# Substitutions in a minibinder against a DUF2383 domain-containing protein

The target was a DUF2383 domain-containing protein from Bacillaceae.

Target sequence: MENGLEQLEMLLDDTLQIVDHMVVDREYEDMLTSVKNGLLMQRQSVKEMRNTSREEQQIAANFIDENLNKLNEIVQKLESILLDDYQSTTEHRIEQYEQLSLENQMEQTETYHDKIDYLSAVKIRENINRMTEVMLQIRS

Starting binder sequence: MSPASRAALRRKFRRILRLINRALERYIEEYEEENEDDDDDDDDDEEQFEENVEVYEDFADGAEEAIDELR

Folding the sequences together gives this model.
């Protein structure tokens, strides 16, 4: 139990760092803020529960599981939105890239933020799934 | 579990509940500031705002249930 809560805290810290580096369009900033605040609240909950008895940790596990499920729903929606944006923008970039001169094509070496944002959302979802797996082990 | 341990854990969940409520209040204030001068809200934007508020409310409900279980 104690080791599992440490794993959760590490996963939450890693996930919050991913969120802090994301730069999304203004229309998605509110959703990202909800994810960040949910992760911060969950991290505080894990910190408060680390020095509790195993009986007390069952109540904490229920609270943590319910919050992880809600975060998972929000992140899945965010991931889907960012995937659609990434696919649409990539199609336009390919069309514009093919119309550029060779010199300008070679200047297009930048990493695209919409790709980074989408891949970040995927990583956040994967981390939440890992947290859920840790919770299953704590409960067994 | 001892009565002292139950009381200490209830205090921790009450602290979490206060943090959730403060985060919700800030979110509502920031949303209203960004949309104060815009009467032309999209139905999808209002629905997303309500979903975001529900996230905070669900967290708060969970903390309240934990407090009730510890009485």
């Amino acid at each position: 139990m104690e080791n599992g809560l440490e794993q959760l805290e590490m996963l939450l810290d890693d996930t919050l760092q991913i969120v802090d580096h994301m730069v999304v369009d203004r229309e998605y900033e509110d959703m990202l803020t909800s994810v960040k605040n949910g992760l911060l609240m969950q991290r505080q909950s894990v910190k408060e529960m680390r020095n509790t008895s195993r009986e007390e940790q069952q109540i904490a596990a229920n609270f943590i599981d319910e919050n992880l499920n809600k975060l998972n729903e929000i992140v899945q929606k965010l991931e889907s939105i960012l995937l659609d944006d990434y696919q649409s923008t990539t199609e336009h970039r390919i069309e514009q890239y093919e119309q550029l001169s060779l010199e300008n094509q070679m200047e297009q070496t930048e990493t695209y933020h919409d790709k980074i944002d989408y891949l970040s959302a995927v990583k956040i979802r994967e981390n939440i799934n890992r947290m859920t797996e840790v919770m299953l082990q704590i409960r067994s | 579990m001892s009565p002292a341990s139950r009381a200490a854990l209830r205090r921790k969940f009450r602290r979490i509940l206060r943090l959730i409520n403060r985060a919700l209040e800030r979110y509502i204030e920031e949303y209203e500031e960004e949309n104060e001068d815009d009467d032309d809200d999209d139905d999808d934007d209002e629905e997303q705002f309500e979903e975001n508020v529900e996230v905070y409310e669900d967290f708060a409900d969970g903390a309240e249930e934990a407090i009730d279980e510890l009485r």

All structures and binding outcomes here are predictions from modeled interfaces, not measurements.

## Y to F at position 27

The predicted outcome of Y to F at position 27 was a large loss of binding relative to the starting sequence, which remained the working design. In the binder's first helix, Y27 had rested against target D30. The variant could not be placed reliably, but removing the hydroxyl may have made the ring a poorer neighbor for an acidic side chain.

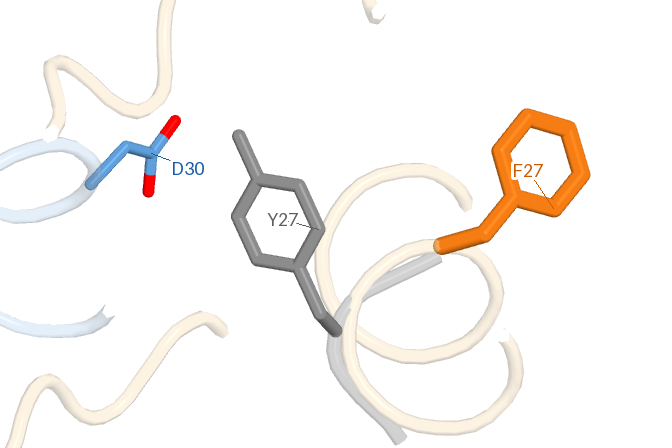
Y to F at position 27, overlaid on the earlier pose, with the old side chain in gray, the new one in orange and target D30 in blue. Dashes in these pictures mark polar contacts in a single prediction; some don't hold up in repeat predictions, and the text doesn't count them.

## E to D at position 65

With E to D at position 65, the variant was expected to bind about as tightly as the working design, and it was not adopted. Shortening this second-helix side chain withdrew a negative charge from beside target E66, leaving D65 without a consistent partner. Binder F59 also lost contact with target L71, perhaps offsetting any relief from repulsion.

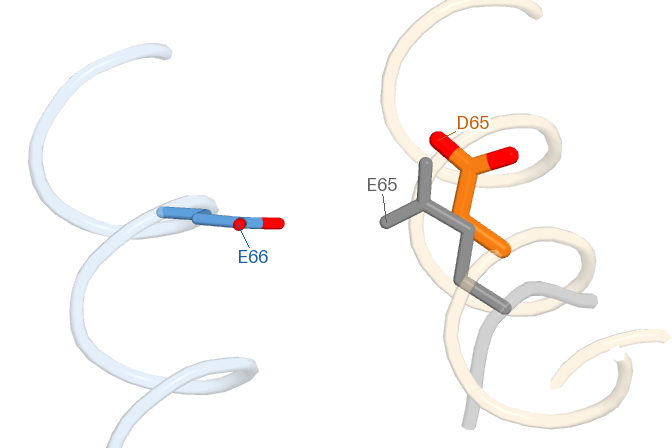
E to D at position 65, with target E66.

## F to V at position 59

Had F to V at position 59 been adopted, predicted binding would have weakened. From the second helix, F59 had reached target G38, M41, N67, K70 and L71. No dependable pose emerged for valine, which was probably too small to span that surface.

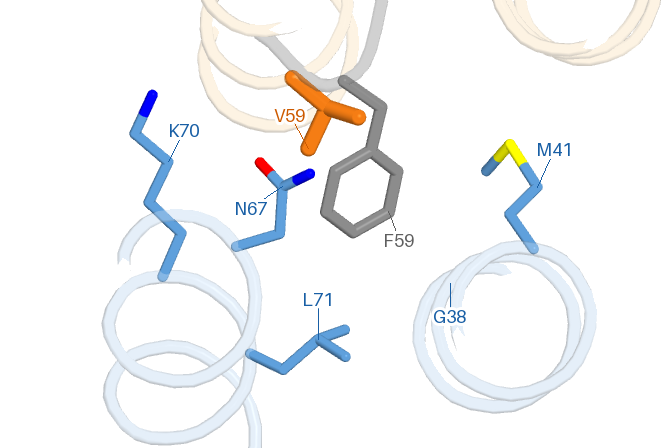
F to V at position 59, with target G38, M41, N67, K70 and L71.

## F to Y at position 13

For F to Y at position 13, the prediction was a large loss of affinity. F13, in the first helix, had lain against target M49 and F63. The variant's placement was uncertain, but burying a hydroxyl among these nonpolar side chains would plausibly be costly.

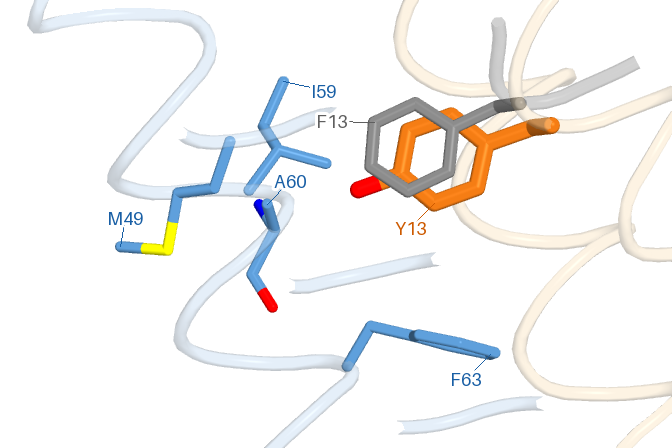
F to Y at position 13, with target M49, I59, A60 and F63.

## I to Q at position 16

The variant with I to Q at position 16 was dropped, as its modeled binding was far weaker. The first-helix isoleucine had fitted against target S45, E48 and F63. Glutamine's contacts could not be established, although its polar amide was likely a poor replacement for branched hydrocarbon beside the target's aromatic ring.

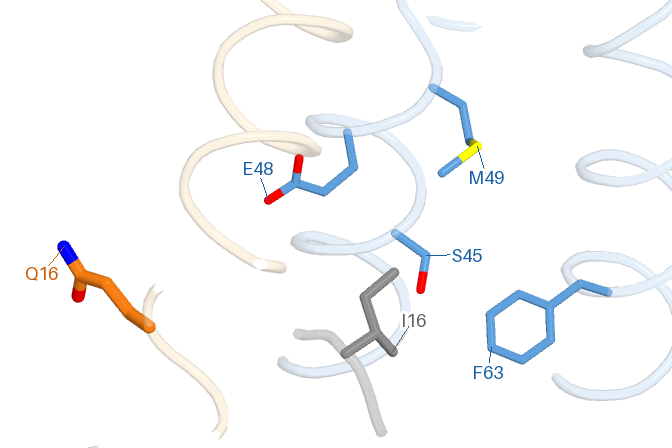
I to Q at position 16, overlaid on the earlier pose, with target S45, E48, M49 and F63.

## E to A at position 69

The computed result of E to A at position 69 was a loss of binding. E69, late in the second helix, had only grazed target I59, and the variant had no well-defined pose. The contacts did not explain this result.

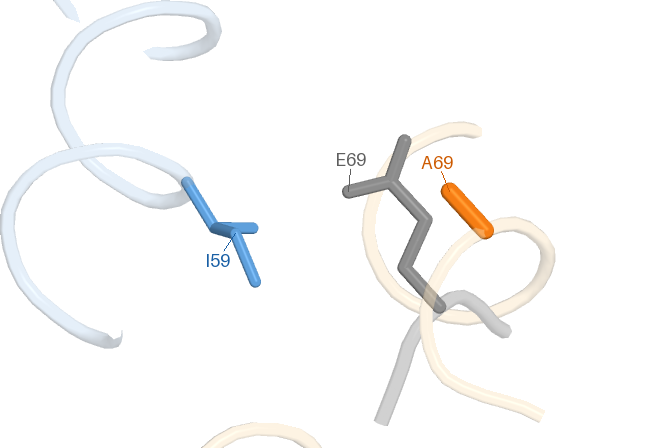
E to A at position 69, with target I59.

## A to V at position 63

A to V at position 63 was expected to give much weaker binding than the working design. Binder A63, in the second helix, had set its methyl group against target F63. The models left valine's position unresolved; its branching may have crowded the ring or destabilized the helix.

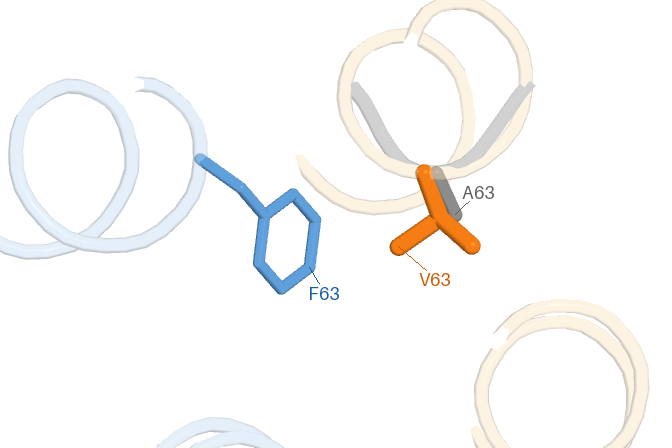
A to V at position 63, overlaid on the earlier pose, with target F63.

## Y to Q at position 56

Set against Y to Q at position 56, the working design remained the better predicted binder. Y56, in the second helix, had hydrogen-bonded to target N37 while lying against both N37 and M41. Glutamine can also form hydrogen bonds, so the ring's reach and packing surface probably mattered, although there was no reliable pose to confirm this.

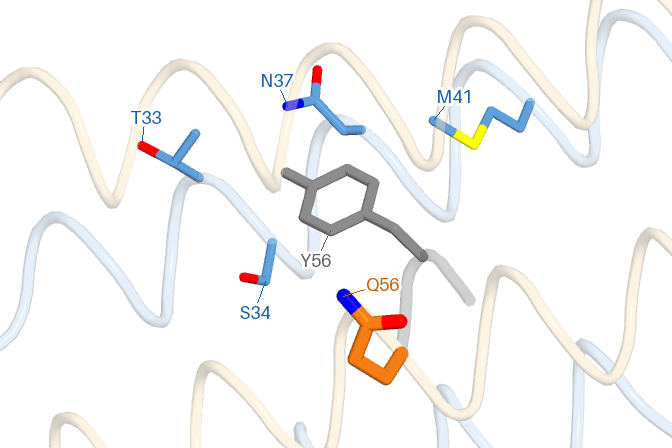
Y to Q at position 56, overlaid on the earlier pose, with target T33, S34, N37 and M41.

## F to Q at position 59

For F to Q at position 59, predicted affinity fell sharply. The variant could not be positioned with confidence. It fared worse than valine had, suggesting that losing nonpolar character beside target M41 and L71 compounded the loss of the ring.

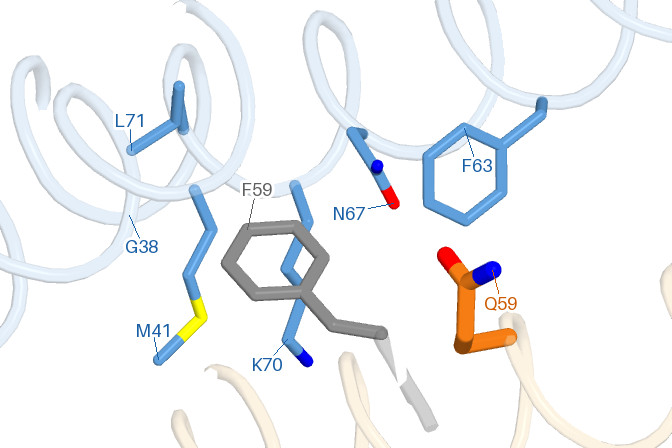
F to Q at position 59, overlaid on the earlier pose, with target G38, M41, F63, N67, K70 and L71.

## R to Q at position 15

The variant with R to Q at position 15 was set aside for weaker predicted binding. R15, in the first helix, had made only marginal contact with target E48. The new geometry was uncertain, but neutral glutamine may have forfeited an electrostatic attraction that needed no close packing.

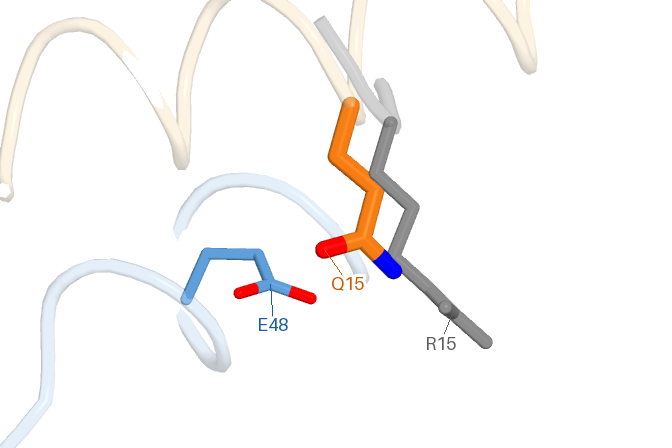
R to Q at position 15, with target E48.

## A to K at position 23

A to K at position 23 resulted in a predicted loss of binding. The first-helix alanine had just brushed target M41. Lysine yielded no trustworthy pose, and its long, charged side chain may have been hard to accommodate near the methionine.

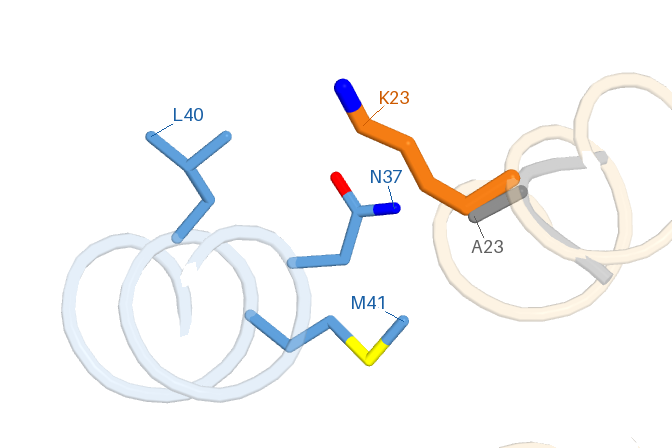
A to K at position 23, with target N37, L40 and M41.

## L to H at position 9

The variant with L to H at position 9 was expected to bind far more weakly than the working design. L9, in the first helix, had nestled against target M49 and E56. Histidine's contacts were undetermined, but a rigid, polar ring probably could not reproduce leucine's hydrophobic fit.

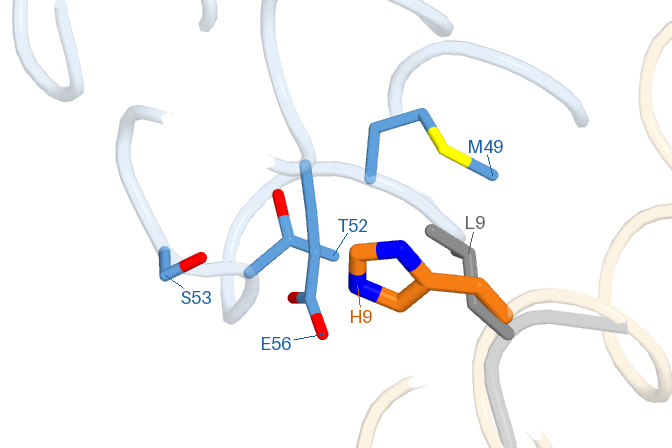
L to H at position 9, overlaid on the earlier pose, with target M49, T52, S53 and E56.

## L to F at position 9

Had L to F at position 9 gone ahead, modeled binding would have declined, though less than with histidine. Again, no clear pose emerged. Together, the two substitutions suggested that the site beside target M49 favored both nonpolar character and leucine's size and shape.

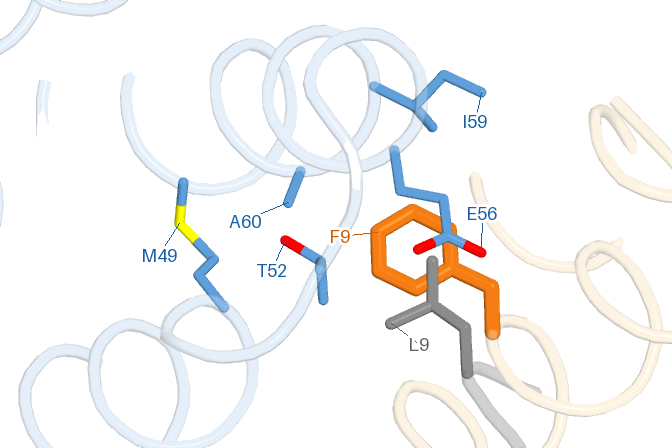
L to F at position 9, with target M49, T52, E56, I59 and A60.

## F to I at position 59

For F to I at position 59, the prediction was reduced affinity. Like valine, isoleucine gave no secure placement and cost less than glutamine. Hydrophobicity alone thus seemed insufficient here, perhaps because a flat ring could better fill the space over target G38, which has no side chain.

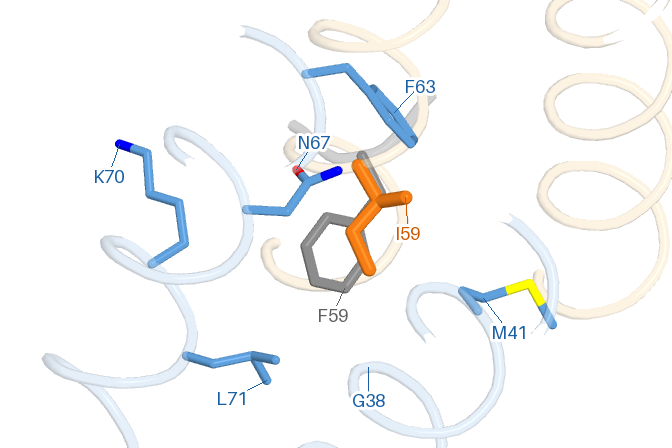
F to I at position 59, with target G38, M41, F63, N67, K70 and L71.

## S to Y at position 5

The variant with S to Y at position 5 was discarded, its computed binding being far weaker. S5, early in the first helix, had scarcely reached target E56. Tyrosine's bulk may have interfered, but that faint contact and the variant's uncertain pose left the size of the loss unexplained.

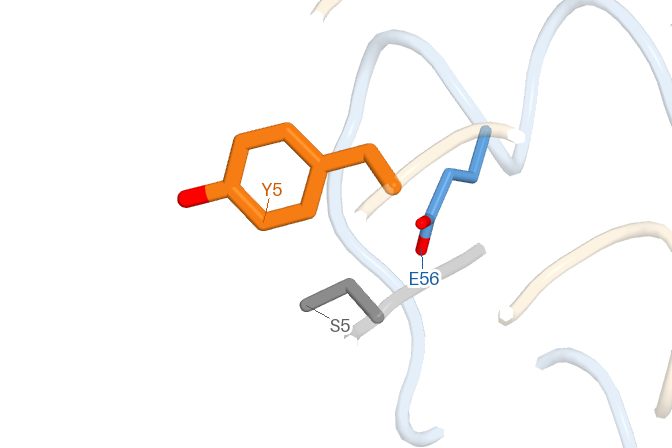
S to Y at position 5, with target E56.

## M to L at position 1

The predicted outcome of M to L at position 1 was a gain in binding, and this variant became the working design. In the terminal loop, M1 had contacted only target E56. L1 lay against target E55, E56 and I59 and formed a backbone hydrogen bond to E55, which probably anchored the chain end better. Elsewhere, binder K12 gained a salt bridge with target E48, and binder E34 no longer sat near the like-charged target E29.

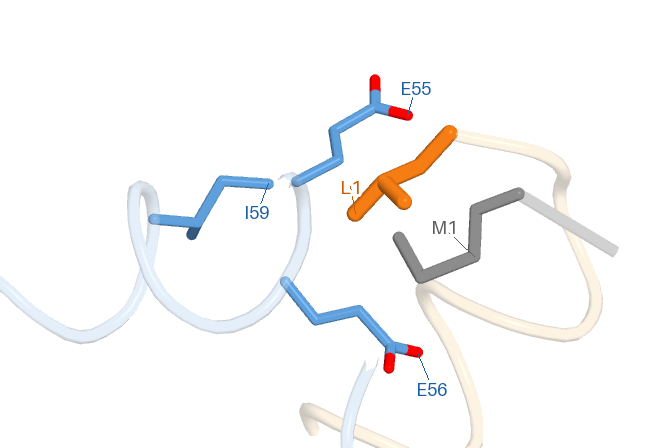
M to L at position 1, with target E55, E56 and I59.

## K to H at position 12

With K to H at position 12, binding was expected to be much weaker than in the working design, which now carried L1. From the first helix, K12 had engaged target E48 through packing, a salt bridge and a hydrogen bond to its backbone. Histidine, shorter and mostly uncharged, probably could not maintain this arrangement, although its placement was unresolved.

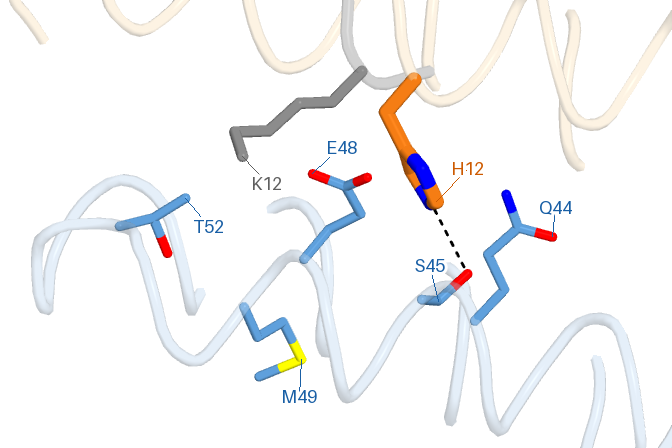
K to H at position 12, with target Q44, S45, E48, M49 and T52.

## G to N at position 62

Once G to N at position 62 was made, the working design was far outperformed in predicted binding, and N62 was carried forward with L1. The second-helix glycine had only skimmed target F63, E66 and K70. Asparagine leaned against target F63 and hydrogen-bonded to N67, apparently filling unused space with a suitable polar partner. Replacing flexible glycine may also have steadied the helix.

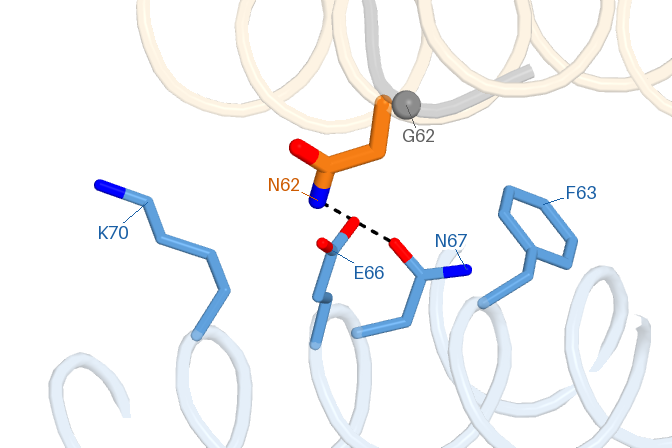
G to N at position 62, with target F63, E66, N67 and K70.

## V to L at position 55

For V to L at position 55, the prediction was a gain of affinity, and the substitution was kept. In the second helix, valine had reached only target I74, whereas the longer leucine also met K70 and L71. Contacts appeared between binder F13, Q48 and Y56 and target I59, M31 and M41, respectively. The broader packing seemingly outweighed what the binder lost: the K12 salt bridge to target E48, the L19 contact with target M41 and the Y27 contact with target D30.

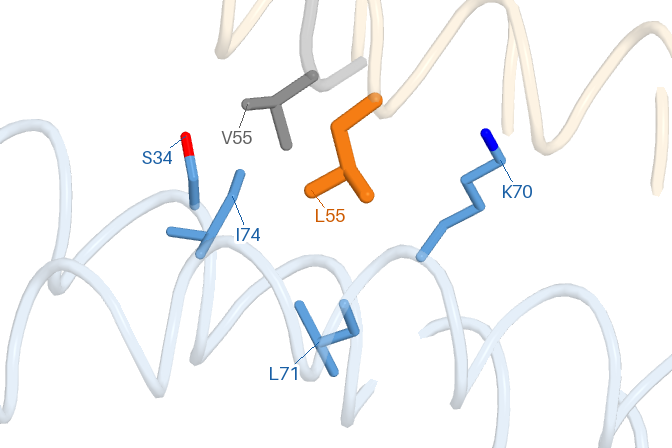
V to L at position 55, with target S34, K70, L71 and I74.

## The resulting design

The best design combined M to L at position 1, V to L at position 55 and G to N at position 62. It was predicted to bind far better than the starting design, and its interface was modeled with confidence.

Final binder sequence: LSPASRAALRRKFRRILRLINRALERYIEEYEEENEDDDDDDDDDEEQFEENVELYEDFADNAEEAIDELR

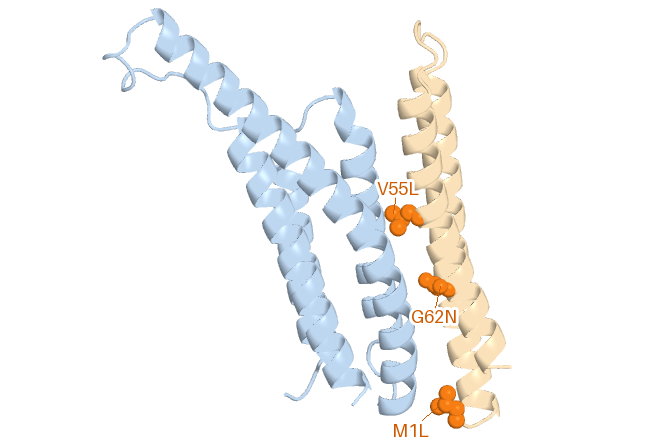
The whole final complex, with the target in pale blue, the binder in pale orange and the side chains that differ from the start as orange spheres.

## What the predictions favored

The predictions favored a closely fitted nonpolar core. On the binder's first helix, L9, F13 and I16 covered the target patch around M49, I59 and F63. On the second, phenylalanine suited position 59 over target G38 and M41, alanine suited position 63 against target F63, and leucine at position 55 extended the packing across target K70, L71 and I74. Leucine was also preferred at position 1, beside target E55 and E56.

Around this core, the models favored polar side chains able to reach specific partners: binder Y56 for target N37, binder N62 for target N67, and the positively charged binder K12 and R15 for target E48. Binder E51 and D58 formed salt bridges with target K77 and K70, respectively, although neither position was varied.

The predictions argued against added polarity at binder positions 9, 13, 16 and 59, a ring at 9, smaller aliphatic residues at 59, added bulk at 5, 23 and 63, and loss of positive charge at 12 and 15. They also favored retaining Y27 and E69, for less evident reasons. Most of these preferences rested on a single substitution each, but together they favored preserving the existing core and adding contacts along its edges.